# Nanobody mutations against a RelE family toxin

The target is a type II toxin-antitoxin system RelE family toxin from Alphaproteobacteria.

Target sequence: MSGELYGYAYSEAALKFLETAVPAKIRVQIKQRVEALTSNATPPGCKKLHAVTDGEHPVYRVRQGDYRILYSVRGNPHQIVILDIGHRKDIYR

Starting nanobody binder, numbered sequentially like the target: DVQLVESGGGLVQPGGSLRLSCAASESLSGLGSLAWYRQGPGEQRELVAVITSSRRKLYADSVKGRFTISRDNAKNMVYLLMSNLRPEDTAVYYCNRLDGEPWGQGTQVTVSS

In silico complex, binder last:
Amino acid sequence: MSGELYGYAYSEAALKFLETAVPAKIRVQIKQRVEALTSNATPPGCKKLHAVTDGEHPVYRVRQGDYRILYSVRGNPHQIVILDIGHRKDIYR
Amino acid sequence: DVQLVESGGGLVQPGGSLRLSCAASESLSGLGSLAWYRQGPGEQRELVAVITSSRRKLYADSVKGRFTISRDNAKNMVYLLMSNLRPEDTAVYYCNRLDGEPWGQGTQVTVSS
Repeated sequence: MSGELYGYAYSEAALKFLETAVPAKIRVQIKQRVEALTSNATPPGCKKLHAVTDGEHPVYRVRQGDYRILYSVRGNPHQIVILDIGHRKDIYR
Repeated sequence: DVQLVESGGGLVQPGGSLRLSCAASESLSGLGSLAWYRQGPGEQRELVAVITSSRRKLYADSVKGRFTISRDNAKNMVYLLMSNLRPEDTAVYYCNRLDGEPWGQGTQVTVSS
């Protein structure tokens, strides 16, 4: 709480994917990655999607293993919104 | 590997419309966000539109109000409906997962009078 700059929220689709399609070990890692964004919304390895915005808000992507986390960074209030989570390829085959 | 094959490009006059299609070799479920990119003559490939798995749509400022991205997960298809086309929209258009590889051959869109 104290010292954090941002809140965070998952979109319904991202949360459902995380709970139903991501192995439990990786799910924990993704949740930790997302929580880290609250104290640094643009960590090393993030990529700004320069051409697009979520409304007026900038959009970024970070990776956790073979997963990509798409998020927007909002001010007033300061909030990270997880827009989507996806895998870079078919997990099996 | 997921393969994405673009089609629907062509020659149109300014103000015209085109619908691009992108057929995926695998289910779109689980891939997350999908995107259209374009590369104009002598330019770098740039992101044009993104559609999330919940069908939230994000657009580059240059195409807002003119282009519509959509996806049909049941048919493994992504679409880009382009309206009110202008010469600066001339490019090879590519479909991919967000930040994905490899790239397909693309589909050429040429807007000229």

However plausible they seem, all structures and binding effects here are computed predictions, not measurements.

## Trial 1: aspartate 99 to glutamate

In what direction, if any, would this mutation move binding to the target?

Prediction: Neither way; it stays about level. The binder's Asp99, in CDR3, forms salt bridges with target Lys47, Arg61 and Arg63. The longer glutamate keeps the charge and the bridges to Lys47 and Arg61, but loses Arg63. The starting design remains the parent sequence, the best so far, on which each trial builds.

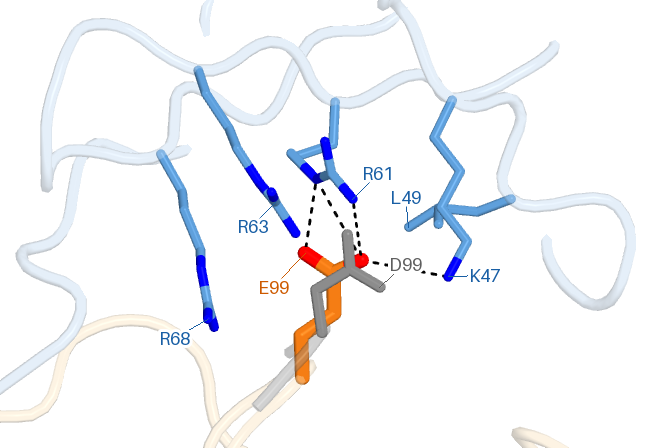
Aspartate 99 to glutamate near target Lys47, Arg61 and Arg63, with the old side chain gray, the new one orange and target residues blue. These views use one predicted model apiece and draw its polar contacts as dashes; the text goes by what most predictions agree on, which may be fewer bonds.

## Trial 2: glycine 30 to threonine, leucine 98 to arginine, aspartate 99 to glutamate

Is binding to the target diminished in this variant?

Prediction: Yes, greatly, and no reliable complex emerges. In the parent sequence, Gly30 makes a backbone hydrogen bond with target His87, and Leu98 rests against target Leu49 and Leu70. Glu99 was tolerated alone, so suspicion falls on the other mutations; Arg98 would bring positive charge to an already basic area. The variant is dropped.

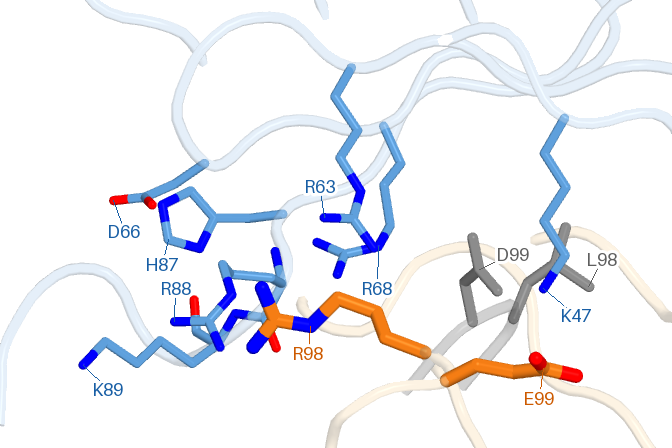
Aspartate 99 to glutamate and leucine 98 to arginine, overlaid on the earlier pose, near target Lys47, Arg63 and Arg68.

## Trial 3: threonine 52 to asparagine

Does this mutation leave the binder binding better or worse than the parent sequence?

Prediction: Much worse, with no dependable docking. The binder's Thr52, in CDR2, lies against target Asp84. Asparagine is also polar but lacks threonine's branched shape, so fit may matter more than polarity here. Thr52 stays.

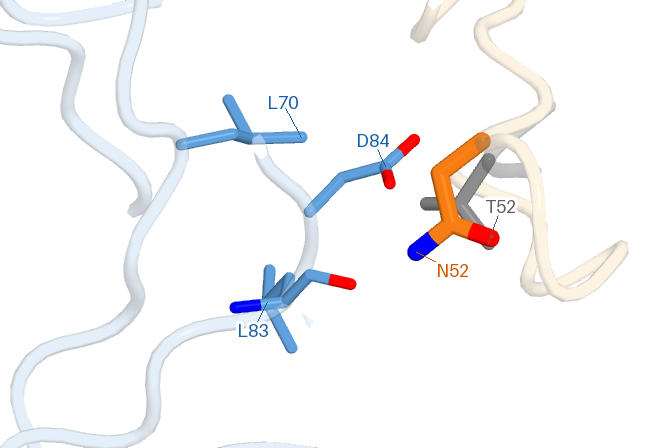
Threonine 52 to asparagine, overlaid on the earlier pose, near target Leu70, Leu83 and Asp84.

## Trial 4: glycine 30 to threonine, leucine 31 to glycine, leucine 58 to phenylalanine

Which way, if at all, would these mutations shift binding?

Prediction: Sharply downward, leaving the binder's placement uncertain. Its Gly30 and Leu31 sit by target His87, while Leu58 nestles against target Val52, Asp54 and Val59. Altered CDR1 flexibility or crowding by the aromatic ring could be responsible. None is kept.

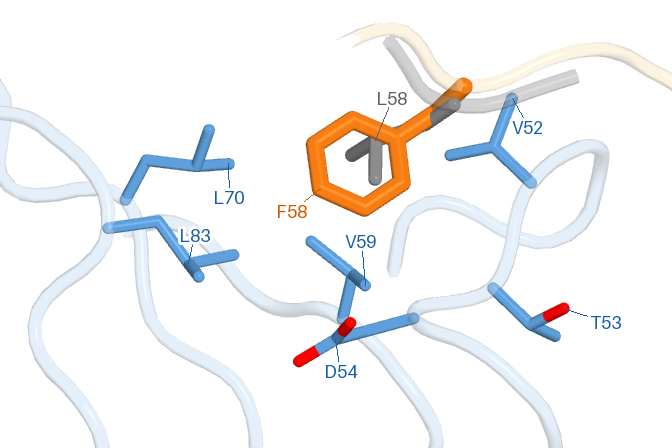
Leucine 58 to phenylalanine near target Val52, Asp54 and Val59.

## Trial 5: glycine 30 to proline, arginine 97 to valine, glutamate 101 to lysine

Do these mutations diminish binding?

Prediction: No; it is enhanced. The binder's Pro30 retains the backbone bond to target His87 and may stiffen CDR1. Val97 trades arginine's hydrogen bond to the target's Arg88 backbone for packing against target Arg68 and Ile91. Lys101 grazes that isoleucine, where glutamate had no lasting contact.

The binder's Val2 also gains backbone bonds with target Asp90 and Tyr92. Credit cannot be divided among the mutations, and all enter the new parent sequence.

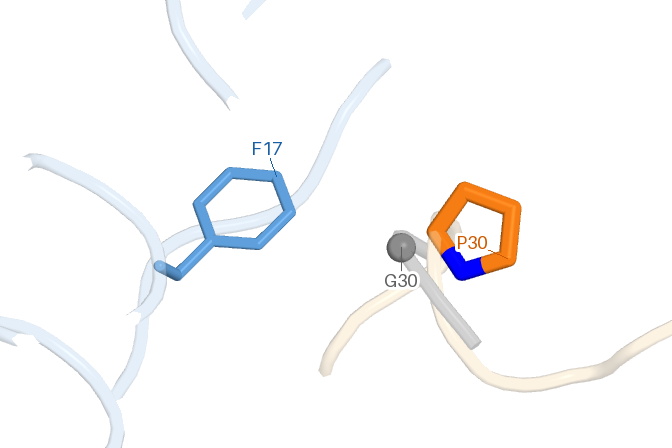
Glycine 30 to proline, shown with target Phe17.

## Trial 6: glycine 32 to isoleucine, leucine 58 to valine, tyrosine 59 to tryptophan

Does this variant bind better or worse than the parent sequence?

Prediction: Far worse, with no trustworthy pose. The binder's Gly32 skims the target strand from Asp84 to Gly86, and Tyr59 brushes target Ala51 to Thr53. Larger residues may not fit there, while valine may fall short of the surface Leu58 covers. All are discarded.

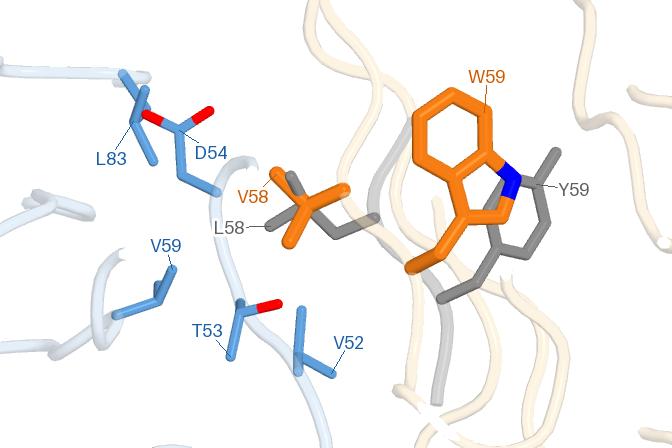
Leucine 58 to valine and tyrosine 59 to tryptophan near target Val52, Thr53 and Val59.

## Trial 7: glycine 32 to lysine, leucine 58 to glutamate, valine 97 to threonine

In what direction, if any, would these mutations move binding?

Prediction: Steeply downward, and the complex is unresolved. In the binder, Lys32 adds bulk, Glu58 would put an acid near target Asp54 and Val52, and Thr97 adds polarity where valine meets target Ile91. Any could contribute, and the parent sequence stands.

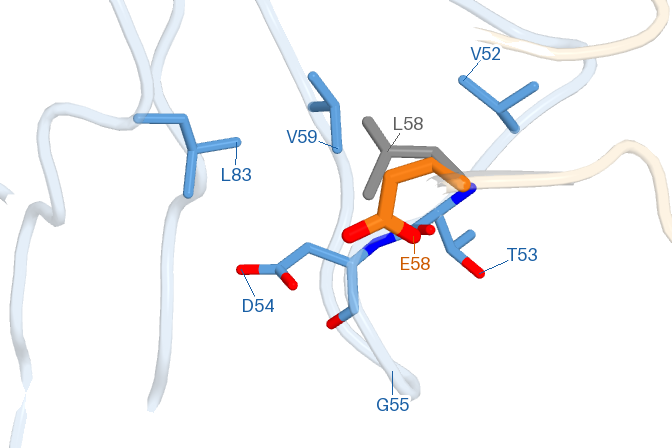
Leucine 58 to glutamate, overlaid on the earlier pose, near target Val52, Asp54 and Val59.

## Trial 8: leucine 98 to isoleucine, aspartate 99 to threonine, proline 102 to serine

Is binding diminished by these CDR3 mutations?

Prediction: Yes, severely; no convincing arrangement appears. The binder's Thr99 cannot form aspartate's salt bridges with target Lys47 and Arg61. Ile98 reshapes the side chain facing target Leu49 and Leu70, and Ser102 removes a ring that lay against target Ile91 and Arg93. The effects are inseparable, and none is adopted.

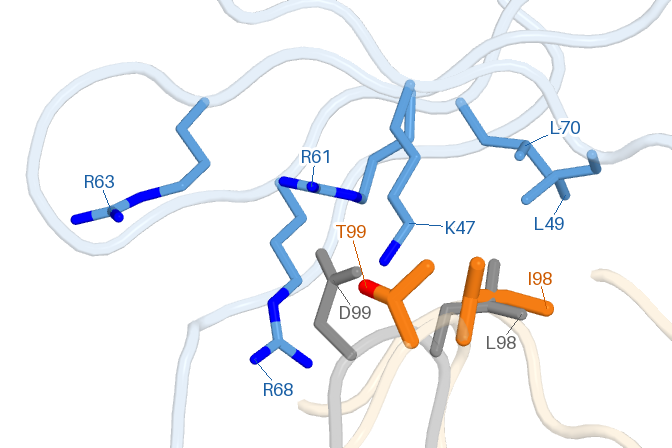
Aspartate 99 to threonine and leucine 98 to isoleucine near target Lys47, Leu49, Arg61 and Leu70.

## Trial 9: aspartate 99 to glutamate

Does this mutation bind the target better or worse on the current parent sequence?

Prediction: Neither; binding looks about equal. The binder's Glu99 preserves the salt bridges with target Lys47 and Arg61 and adds packing against the lysine, while neighboring Leu98 loses its backbone bond to target Arg68. Either acid seems to serve, and Asp99 stays.

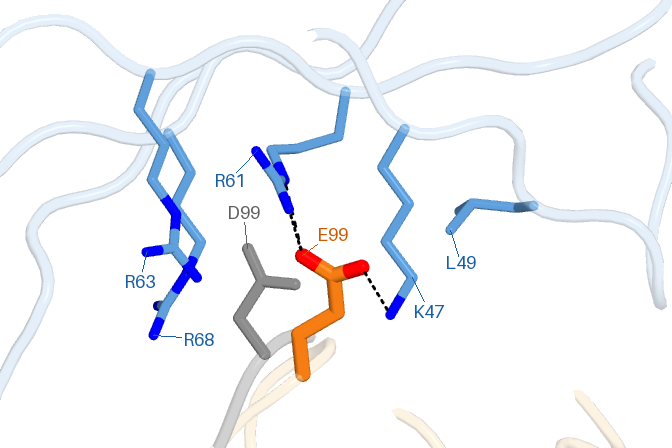
Aspartate 99 to glutamate near target Lys47, Arg61 and Arg68.

## Trial 10: serine 53 to tyrosine

Which way, if at all, would this mutation shift binding?

Prediction: Far downward, without a credible pose. The binder's Ser53 hydrogen-bonds to target Asp84 through both backbone and side chain. Tyrosine holds its hydroxyl much farther out, on a bulky ring, and probably cannot reproduce that close pairing. Ser53 stays.

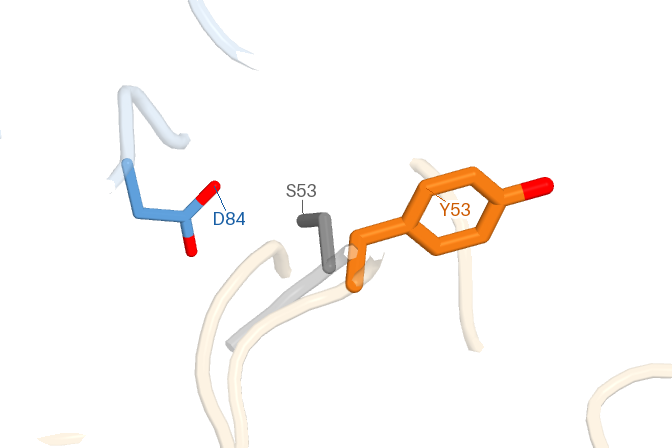
Serine 53 to tyrosine beside target Asp84.

## Trial 11: proline 30 to threonine, leucine 31 to isoleucine, aspartate 99 to asparagine

Is binding to the target diminished in this variant?

Prediction: Yes, heavily, and its docking is uncertain. The binder's Asn99 resembles aspartate but lacks the charge that pairs with target Lys47 and Arg61. Pro30 and Leu31, which meet target His87 and Lys89 respectively, change too, so charge loss is only one possible cause. The variant is set aside.

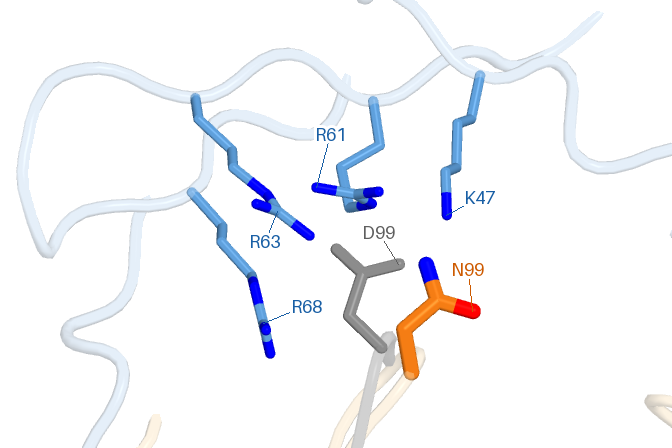
Aspartate 99 to asparagine near target Lys47, Arg61 and Arg63.

## Trial 12: valine 50 to tryptophan, leucine 58 to tryptophan, leucine 98 to tyrosine

Do these mutations leave binding better or worse than in the parent sequence?

Prediction: Much worse, with no well-defined complex. The binder's Val50 and Leu58 both border target Val52, and Leu98 meets target Leu49 and Leu70. Together, the large aromatic replacements may overfill this hydrophobic area. None carries forward.

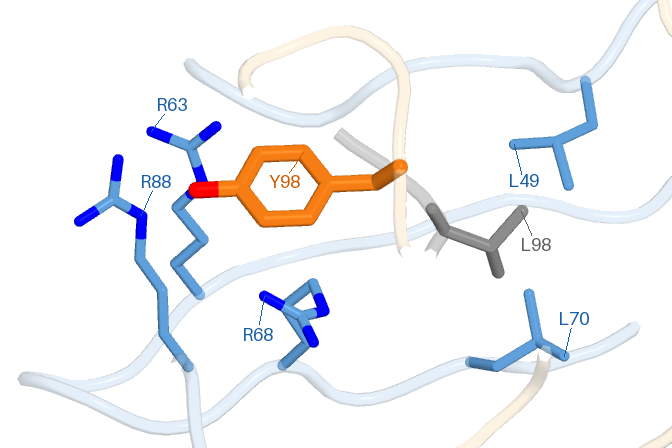
Leucine 98 to tyrosine, overlaid on the earlier pose, near target Leu49, Arg68 and Leu70.

## Trial 13: asparagine 96 to histidine

In what direction, if any, would this mutation move binding?

Prediction: Strongly downward, and the binder cannot be placed reliably. Its Asn96 only grazes target Ile91 and Arg93, so the contacts do not explain the loss. The ring might disturb the base of CDR3. Asn96 stays.

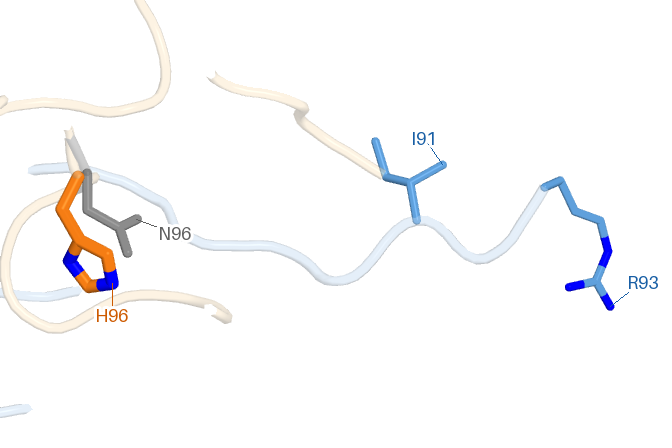
Asparagine 96 to histidine near target Ile91 and Arg93.

## Trial 14: serine 33 to proline

Does this mutation diminish binding?

Prediction: No; it is enhanced. The binder's Ser33 hydrogen-bonds to target Asp84, whereas proline gives up that bonding and presses against target Leu70 and Asp84. The binder's Ser54 also gains a hydrogen bond to the backbone of target Ala13. Nonpolar contact and a stiffer CDR1 plausibly outweigh the lost bonds. Pro33 joins the parent sequence.

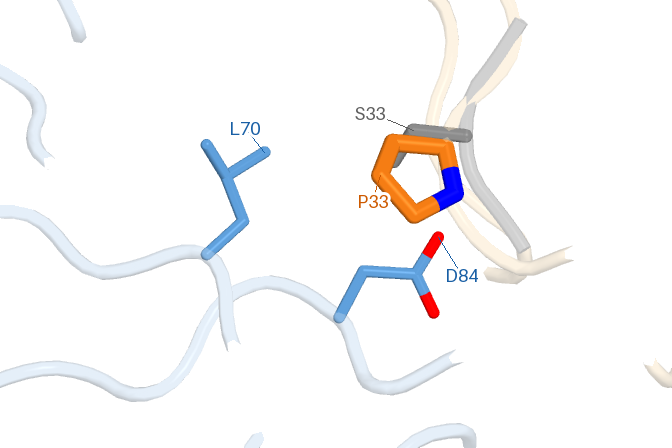
Serine 33 to proline near target Leu70 and Asp84.

## Trial 15: leucine 31 to isoleucine, threonine 52 to valine, tyrosine 59 to lysine

Does this variant bind better or worse than the parent sequence?

Prediction: Far worse, with no dependable pose. The binder's Ile31 changes the shape presented to target Lys89, Val52 removes a hydroxyl beside target Asp84, and Lys59 replaces a ring lightly contacting target Ala51 to Thr53. No single cause is isolated, and all are dropped.

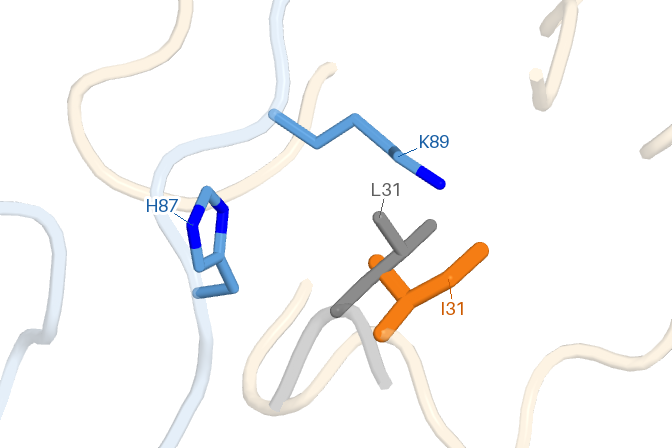
Leucine 31 to isoleucine near target His87 and Lys89.

## Trial 16: arginine 56 to threonine

Which way, if at all, would this mutation shift binding?

Prediction: It stays roughly put. The binder's Arg56 forms a salt bridge with target Asp54 and leans on target Leu83, but lies near the positive target Arg74. Threonine merely brushes Asp54, so lost attraction and relieved repulsion may cancel. The parent sequence keeps Arg56.

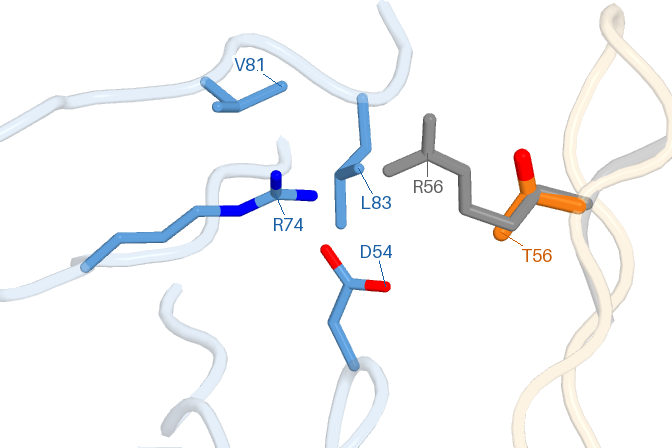
Arginine 56 to threonine near target Asp54, Arg74 and Leu83.

## Trial 17: glutamate 26 to histidine, serine 54 to glycine, aspartate 99 to glutamate

Is binding to the target diminished in this variant?

Prediction: No; it improves. Binder position 26 has no lasting target contact before or after, Gly54 loses serine's bond to target Ala13, and Glu99 keeps the bridges to target Lys47 and Arg61. These local changes do not explain the gain.

Elsewhere, the binder's Asn96, Val97 and Pro102 engage target Lys89, while Val2 releases target Asp90 and Tyr92. That rearrangement may help. All three mutations pass into the new parent sequence.

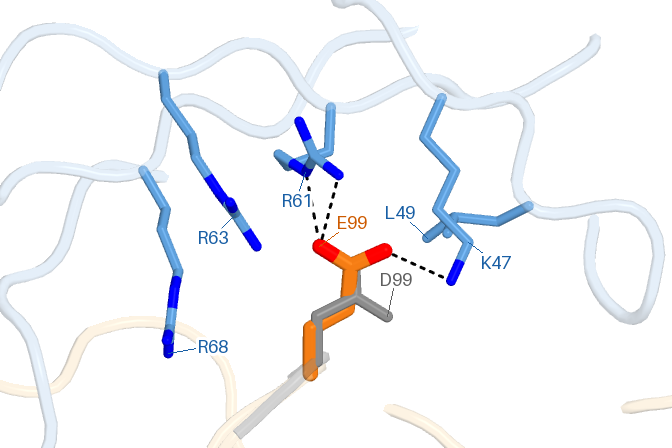
Aspartate 99 to glutamate near target Lys47, Leu49 and Arg61.

## Trial 18: threonine 52 to isoleucine

Does this mutation leave the binder binding better or worse than the parent sequence?

Prediction: Much worse. The binder's Ile52 reaches target Leu70 and Leu83 as well as Asp84, but Pro33 loses target Leu70 and Pro30 loses its backbone bond to target His87. The larger side chain may displace CDR1. Alongside the asparagine and valine variants, this suggests a site suited to threonine's size and hydroxyl. Thr52 stays.

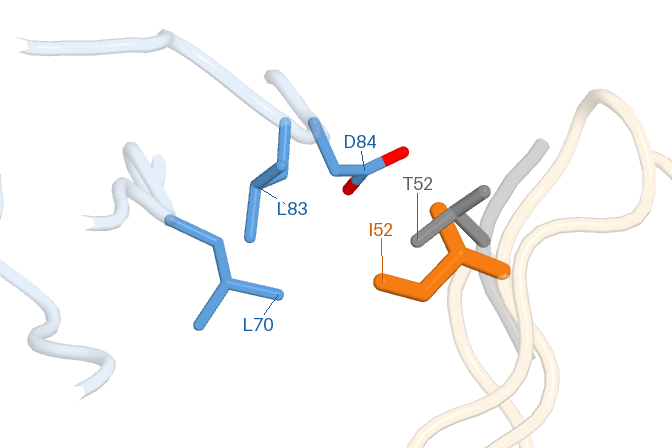
Threonine 52 to isoleucine near target Leu70, Leu83 and Asp84.

## Trial 19: histidine 26 to glutamate, arginine 56 to asparagine, glutamate 99 to aspartate

In what direction, if any, would these mutations move binding?

Prediction: Downward. The binder's Glu26 gains a salt bridge with target Lys89, Asn56 loses arginine's bridge to target Asp54, and Asp99 keeps those to target Lys47 and Arg61. The binder's Asn96, Val97 and Pro102 all release Lys89, reversing the earlier rearrangement, which may explain the decline. None is kept.

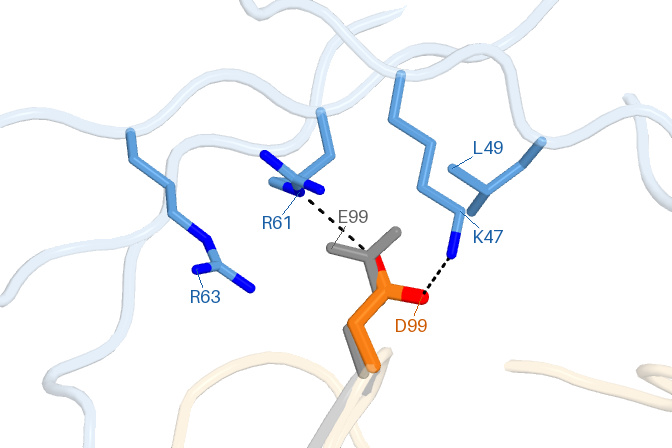
Glutamate 99 to aspartate near target Lys47, Arg61 and Arg63.

## What this target wants from a binder

The best design comes from trial 17 and is predicted to bind far better than the start, with a confidently modelled interface. It carries His26, Pro30, Pro33, Gly54, Val97, Glu99 and Lys101.

Final sequence: DVQLVESGGGLVQPGGSLRLSCAASHSLSPLGPLAWYRQGPGEQRELVAVITSGRRKLYADSVKGRFTISRDNAKNMVYLLMSNLRPEDTAVYYCNVLEGKPWGQGTQVTVSS

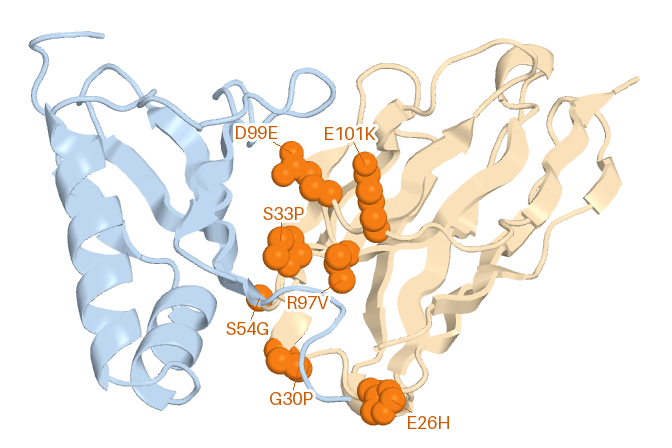
The final complex, with the target pale blue, the binder pale orange and side chains that differ from the start as orange spheres.

The predictions favor compact binder residues around target Asp84: Thr52, a hydrogen-bonding Ser53, and Pro33, which also reaches target Leu70. They favor either acid at binder position 99, facing target Lys47 and Arg61. Leucines at binder positions 58 and 98 cover target Val52 and Val59, and Leu49 and Leu70, respectively. The binder's Pro30 holds a backbone bond to target His87, while Val2, Asn96, Val97 and Pro102 gather around target Lys89. Binder position 56 tolerates threonine despite losing a salt bridge.

In the binder, the predictions argue against asparagine or isoleucine at 52, tyrosine at 53 and histidine at 96. Replacing Gly32 or the leucines at 31, 58 and 98, or removing the charge at 99, also looks risky, though those mutations appear only in combinations.